# Designing a minibinder against Mpal_0536

The site on the DNA-binding protein Mpal_0536 posed a mixed chemical problem. Its helices presented leucines, valine and methionine among polar glutamines, and the adjoining loop carried arginine and lysines. A binder had to cover the nonpolar surface without leaving those polar groups buried and unpaired.

Target sequence: MGDDELAELRRRRMAQLQSQQMDQQQMDEEKQRAKSAMQMALMQILEPEARERLNTIRLTKPEFAAGVEQQLVMLAQSGRIKQKISDAQLKDLLRQLIPAKKDFNIVRK

Starting minibinder, 86 residues: SDQEIALSLLYLLINVQMKIKDPKTKLKINTRILKFVLKAEKKGEAELIKRFIAKLIEIVKTSKTAKEAAEKLLKAIDEAEKELNQ

A model of the two together, with the target as the first chain:
């Protein structure tokens, strides 16, 4: 009785671990599909130079670039972006979003 | 223009995302903003949308904390929804 119950518990534990691993794989595949869809949407709503600007920013500020891209995609999917966003428009928006550090004032102790 | 409103809305949504770090709170607020704009757009209330966006941008930029920003944003959205439904 104890041997049979122990073996059954081991099987259940192993099946649970396998199910968790499969769930993780499904999550990874969904994440990759969402990333691909986002890239396609960005190509439809950004002019090429604007896309290059975001790609450059992604190299140094990946979380910021991802946030901008997420809001762009959300707006595109809602139908609010009717024209591709130019590099000039994106550049101006980014300038307003990233406050200039305090002026380089000479600060004496 | 429609593009000007879209760019202003984009600016607002990104500012909210930068100000409010809690994922559930920022999604709730941004979802409500978009829902209001959609409803107001269907009613032809373009000037109300512009004032709404400008007001929320000011709240985000002048709030000192994420908690203050979230509270003021939700209150302003509630007030705008009431005005829209009059």
């Amino acid at each position: 009785m104890g041997d049979d119950e122990l073996a059954e518990l081991r099987r259940r534990r192993m099946a649970q671990l396998q199910s968790q691993q499969m769930d993780q794989q499904q999550m990874d595949e969904e994440k990759q599909r969402a990333k691909s869809a986002m890239q396609m949407a960005l190509m439809q709503i950004l002019e090429p130079e604007a896309r290059e600007r975001l790609n450059t920013i992604r190299l140094t500020k990946p979380e910021f670039a991802a946030g901008v891209e997420q809001q762009l995609v959300m707006l595109a999917q809602s139908g609010r972006i009717k024209q591709k966003i130019s590099d000039a428009q994106l550049k101006d928006l980014l300038r307003q979003l990233i406050p200039a550090k305090k002026d380089f004032n000479i600060v004496r102790k | 223009s429609d593009q000007e409103i879209a760019l202003s809305l984009l600016y607002l949504l990104i500012n909210v995302q930068m100000k409010i770090k809690d994922p559930k709170t920022k999604l709730k607020i941004n979802t409500r903003i978009l829902k209001f704009v959609l409803k107001a757009e269907k009613k032809g209330e373009a000037e109300l949308i512009k004032r709404f966006i400008a007001k929320l941008i000011e709240i985000v930029k002048t709030s000192k904390t994420a908690k203050e920003a979230a509270e003021k944003l939700l209150k302003a959205i509630d007030e705008a929804e009431k005005e829209l439904n009059q």

All structures and binding changes here were computed, not observed in experiments.

At the start, the binder's first helix laid Leu7, Leu10, Tyr11 and Ile14 across the target's nonpolar surface, while its second reached target Met74 and Arg80. Every trial mutated the best binder so far, called the incumbent, and was judged against it.

## 1. Gln17 to His

Gln17, on the binder's first helix, rested against target Gly67 and hydrogen-bonded to Gln70 and Gln71. The change to His was predicted to help binding, and it entered the incumbent. Histidine gave up both hydrogen bonds and lay against Gly67 and Gln71. Its flat ring probably suited the shallow surface left by glycine.

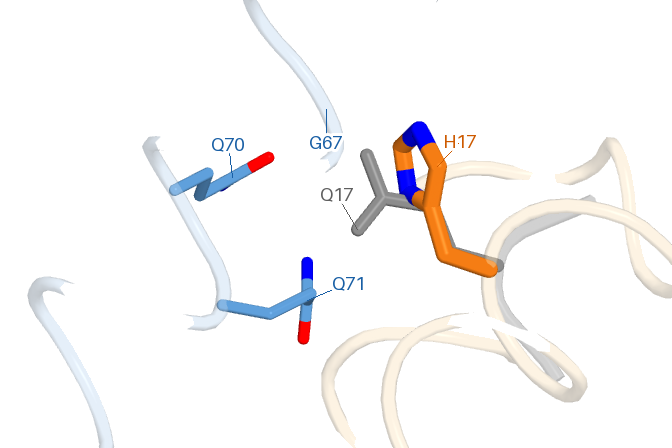
Binder Gln17 (gray) to His (orange), with target Gly67, Gln70 and Gln71 in blue. The close-ups each come from a single predicted structure, whose polar contacts are dashed; some don't hold up in repeat predictions, and the text doesn't count them.

## 2. Asn15 to Gln

Binder Asn15, also on the first helix, only grazed target Leu97. With Gln there, predicted affinity held steady, and the incumbent stayed. The longer side chain reached Leu97 more fully, but a polar amide presumably gained little from meeting a leucine.

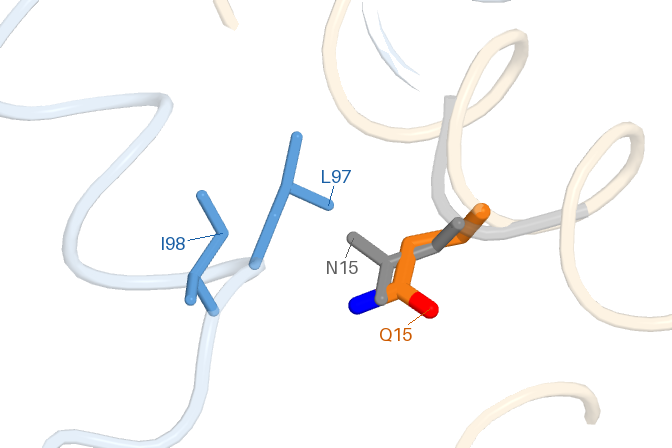
Binder Asn15 to Gln, with target Leu97 and Ile98.

## 3. His17 to Asn

Binder His17 covered target Gly67 and Gln71. The Asn variant, modelled with the target, appeared a far weaker binder and was set aside. Asparagine scarcely reached Gln71, and binder Tyr11 lost its contact with target Leu93. In this background, the smaller side chain may have loosened packing along the helix.

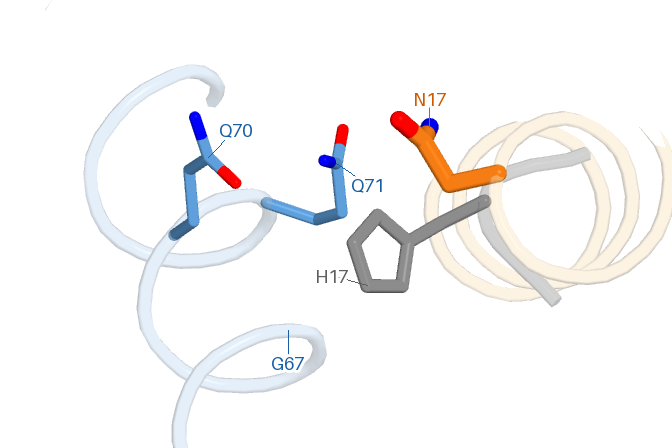
Binder His17 to Asn, with target Gly67, Gln70 and Gln71.

## 4. Gln3 to Arg

Gln3, near the start of the binder's first helix, hydrogen-bonded to target Gln89. Carrying Arg instead, the binder was impaired in predicted binding, so Gln3 stayed. Arginine kept that bond and added one to the backbone of target Lys84, so the contacts did not explain the loss. Placing positive charge beside a basic loop was one possible cost.

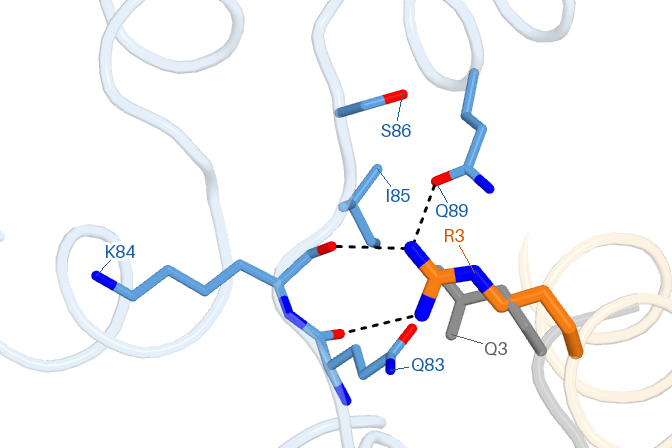
Binder Gln3 to Arg, with target Gln83, Lys84 and Gln89.

## 5. Ile14 to Val and Leu34 to Tyr

Binder Ile14 sat among target Val68, Gln71 and Leu97, while Leu34, on the binder's second helix, touched target Met74. The computed outcome for Val and Tyr together was a large loss, and neither was kept.

Valine retained the same partners and tyrosine added target Leu75, but binder Gln3 lost its bond to target Gln89 and binder His17 its packing against Gln71. Valine may have underfilled its space, or tyrosine may have displaced the binder; the trial could not separate them.

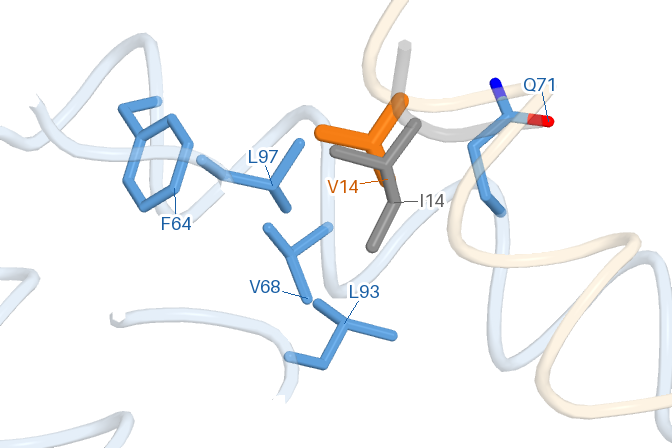
Binder Ile14 to Val, with target Val68, Gln71 and Leu97.

## 6. Tyr11 to Gln and Glu41 to Trp

Binder Tyr11 lay across target Leu93, Gln96 and Leu97 and bonded to the Gln96 backbone. Glu41, on the binder's second helix, formed a salt bridge with target Arg80. Compared with the incumbent, the double mutant showed a large loss of predicted affinity and was dropped.

Gln11 still touched Leu93 and bonded to Gln96 but no longer covered Leu97, while Trp41 met Arg80 without pairing its charge. Either the missing tyrosine ring or the broken salt bridge could have been responsible.

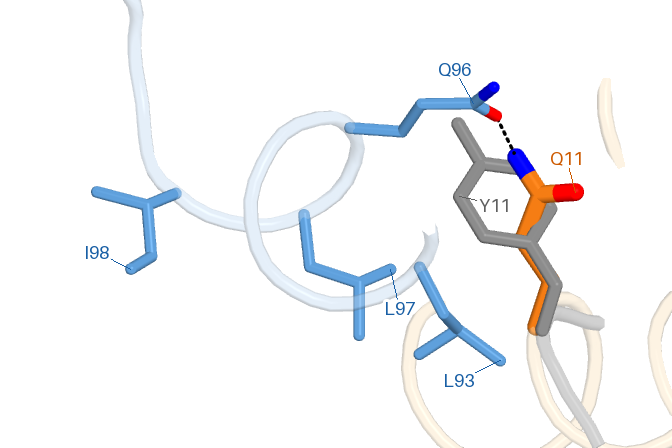
Binder Tyr11 to Gln, with target Leu93, Gln96 and Leu97.

## 7. His17 to Ser and Met18 to Ile

Binder His17 leaned on target Gly67 and Gln71, and its neighbor Met18 on target Phe64. The change to Ser and Ile was predicted to hurt binding greatly, and the incumbent stood. Serine hydrogen-bonded to Gln71 but left Gly67, while isoleucine only brushed target Phe64 and Leu97. Thinning the packing at adjacent positions was a plausible cause.

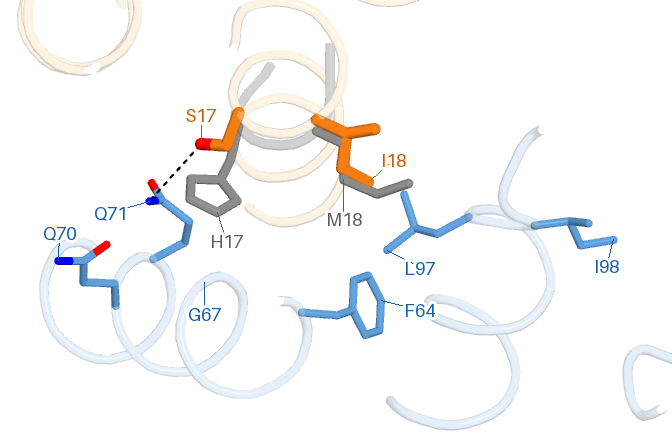
Binder His17 to Ser and Met18 to Ile, with target Phe64, Gly67, Gln71 and Leu97.

## 8. Ala6 to Val and Leu7 to Met

On the binder's first helix, Ala6 made only glancing contact with target Leu75, Arg80 and Ile81, while binder Leu7 rested on target Ile85 and Gln89. With Val and Met in their places, predicted affinity rose, and both joined the incumbent.

Valine settled against Arg80, and methionine extended to target Leu93 while keeping leucine's partners. Added bulk and flexible reach probably filled the interface better, though neither mutation was tested alone.

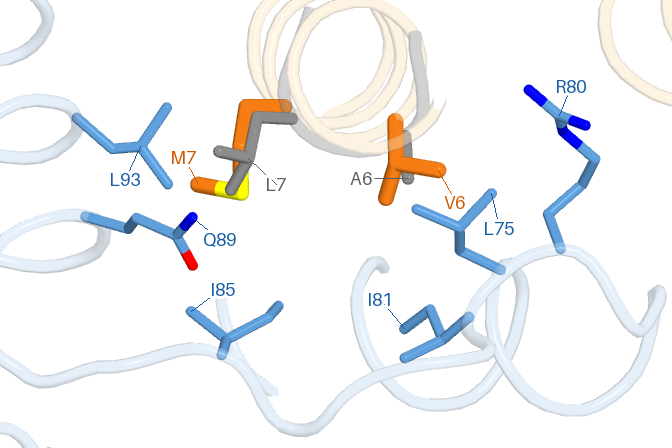
Binder Ala6 to Val and Leu7 to Met, with target Arg80, Ile85, Gln89 and Leu93.

## 9. Ile14 to Leu

Binder Ile14 still nestled against target Val68, Gln71 and Leu97. Modelled in the complex, the Leu variant seemed a weaker binder and was not retained. Leucine kept those contacts and added target Leu93, but binder His17 lost a hydrogen bond to Gln71 that it made in the incumbent. Because the two side chains are isomers, the result suggested that shape mattered here beyond volume.

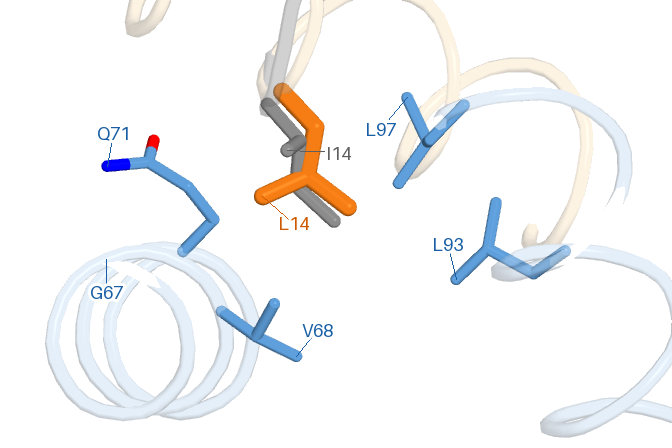
Binder Ile14 to Leu, with target Val68, Gln71, Leu93 and Leu97.

## 10. Leu13 to Ser and Ile14 to His

Binder Leu13 touched target Gln71 and Leu75, while its neighbor Ile14 met target Val68, Gln71 and Leu97. Carrying Ser and His, the binder was severely impaired in predicted binding, and both were discarded. Neither new residue could be placed reliably, so their contacts remained unknown. Putting polar groups against a largely nonpolar patch was the likely difficulty.

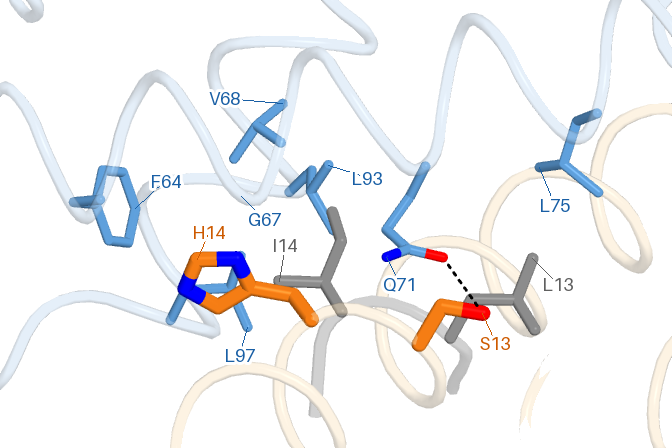
Binder Leu13 to Ser and Ile14 to His, with target Val68, Gln71, Leu75 and Leu97.

## 11. His17 to Ser and Leu38 to Gln

Binder His17 touched target Gly67 and Gln71 and bonded to the latter. Leu38, on the binder's second helix, skimmed target Ser78 and Arg80. The computed outcome for Ser and Gln together was a wash, leaving the incumbent in place.

Ser17 made slight contact with Gln71, as did Gln38 with Arg80. The contrast with trial 7 suggested that losing Met18 had mattered there, or that the other sequence differences now compensated for serine.

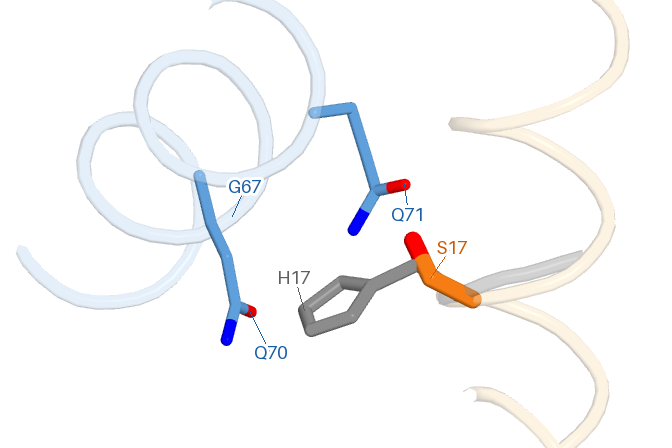
Binder His17 to Ser, with target Gly67, Gln70 and Gln71.

## 12. Val37 to Ser and Ile49 to Glu

Val37, on the binder's second helix, hardly reached target Arg80, and Ile49, on its third, had no consistent target contact. Compared with the incumbent, the binder carrying Ser and Glu showed a gain in predicted affinity and replaced it.

Ser37 hydrogen-bonded to Arg80, and Glu49 formed a salt bridge with it. Arginine's charged tip can engage several oxygen atoms at once, which probably favored these residues over hydrocarbons. Their separate contributions were unresolved, and contacts shifted elsewhere too, with binder Val6 gaining target Ile81 and binder Leu9 and Leu13 leaving target Leu75.

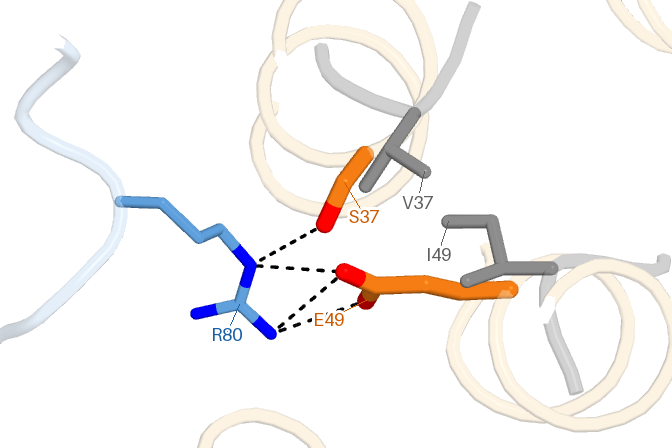
Binder Val37 to Ser and Ile49 to Glu, with target Arg80.

## 13. Asn30 to Leu

Asn30, on the binder's second helix, hydrogen-bonded to target Gln71. The change to Leu was predicted to be neutral for binding and was not adopted. Leucine lay against target Met74 instead, apparently trading a polar contact for a nonpolar one of similar worth.

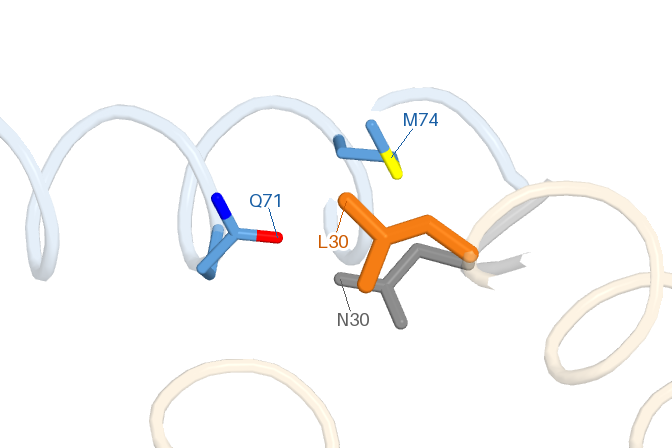
Binder Asn30 to Leu, with target Gln71 and Met74.

## 14. Gln3 to Leu and Glu41 to Asp

Binder Gln3 now bonded to target Gln89 and the backbone of Gln83 and Lys84. Binder Glu41 touched target Arg80 and formed a salt bridge with Lys82. With Leu and Asp substituted, expected affinity held level, and the incumbent remained.

Leucine lost the hydrogen bonds but stayed against Gln83 and Gln89. Aspartate paired with both Arg80 and Lys82, and binder Asp2 gained a bridge to Lys82. Those charge pairs may have offset the missing bonds, or the bonds may have been worth little.

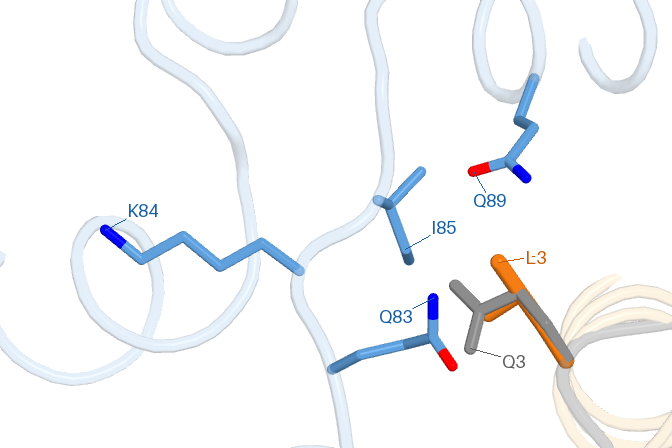
Binder Gln3 to Leu, with target Gln83, Lys84 and Gln89.

## 15. Gln3 to His

Binder Gln3 again began with bonds to target Gln89 and the loop backbone. The modelled His variant seemed no different as a binder and was not carried forward. Histidine kept the Gln89 bond and touched target Ile81 and Gln83, suggesting that the backbone bonds were replaceable.

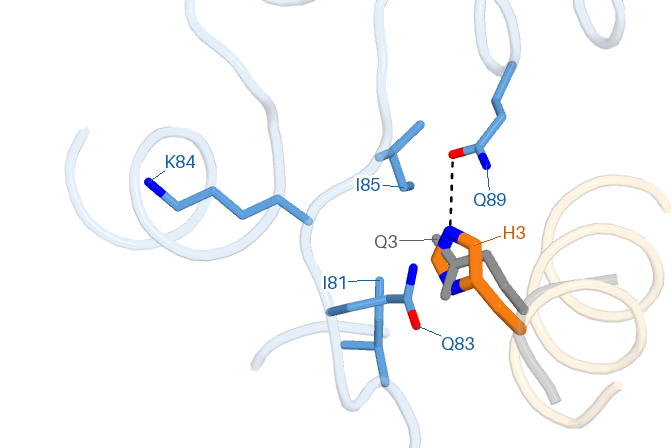
Binder Gln3 to His, with target Ile81, Gln83 and Gln89.

## 16. Asn15 to Leu and His17 to Asn

Binder Asn15 lightly touched target Leu97, and binder His17 lay over target Gly67 and Gln71. Carrying Leu and Asn, the binder was essentially unchanged in predicted binding, so the incumbent stayed.

Leu15 made fuller contact with Leu97, and Asn17 rested on Gln71. Asparagine had been very costly in trial 3, so either leucine compensated or the mutations adopted since had made histidine less important.

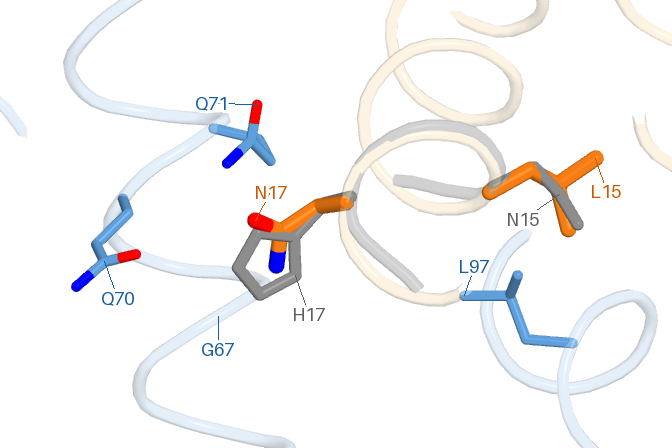
Binder Asn15 to Leu and His17 to Asn, with target Gly67, Gln71 and Leu97.

## 17. Asn30 to Ala and Lys35 to Glu

On the binder's second helix, Asn30 bonded to target Gln71, while Lys35 had no lasting partner on the target. The predicted outcome for Ala and Glu was neither gain nor loss, and the pair was not kept. Alanine touched target Met74, and glutamate found no steady partner. Added negative charge seemed to offer little without a basic residue to meet it.

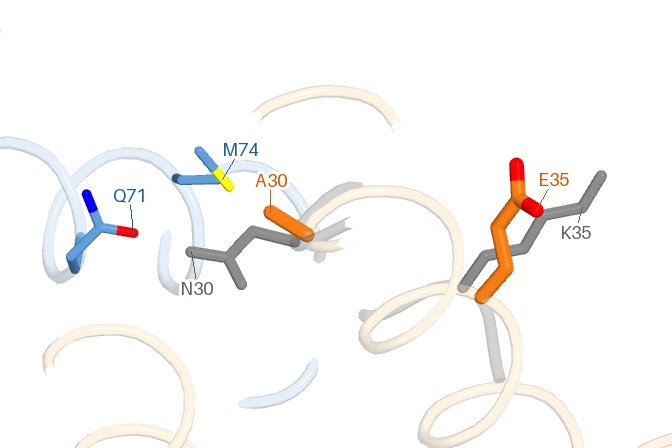
Binder Asn30 to Ala and Lys35 to Glu, with target Gln71 and Met74.

## What the target wanted from a binder

The best design was the incumbent from trial 12, carrying Ala6 to Val, Leu7 to Met, Gln17 to His, Val37 to Ser and Ile49 to Glu. It was predicted to bind far better than the start, with a confidently modelled interface.

Final sequence: SDQEIVMSLLYLLINVHMKIKDPKTKLKINTRILKFSLKAEKKGEAELEKRFIAKLIEIVKTSKTAKEAAEKLLKAIDEAEKELNQ

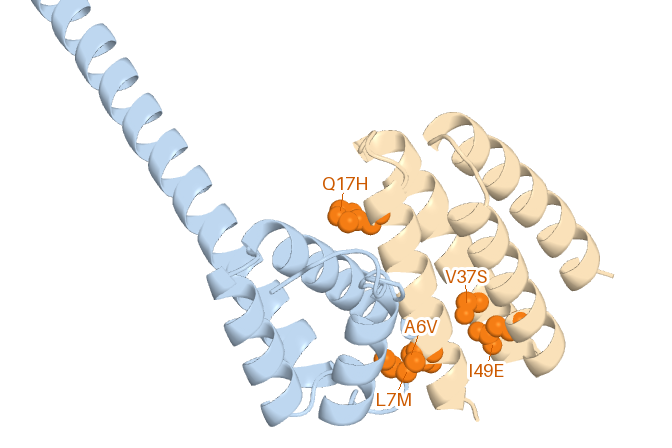
The final complex, with the target pale blue, the binder pale orange and the side chains that differ from the start as orange spheres.

The predictions favored a hydrophobic face on the binder's first helix, with Val6, Met7, Leu10, Tyr11 and Ile14 covering the target surface around Val68, Leu75, Ile85, Leu93 and Leu97. Leu10 was never varied, whereas every variant that replaced Ile14 fared worse, even with leucine. Histidine was preferred at binder position 17, although later double mutants tolerated smaller residues.

Around target Arg80 and Lys82, the predictions favored oxygen-bearing partners: binder Ser37 with Glu49, and an acid at position 41. Binder positions 3, 15 and 30 accepted several side chains, but the models argued against arginine at position 3, beside the basic loop. They also disfavored paired mutations that put polar residues in place of binder Tyr11, Leu13 or Ile14, or that reduced packing at positions 17 and 18 together.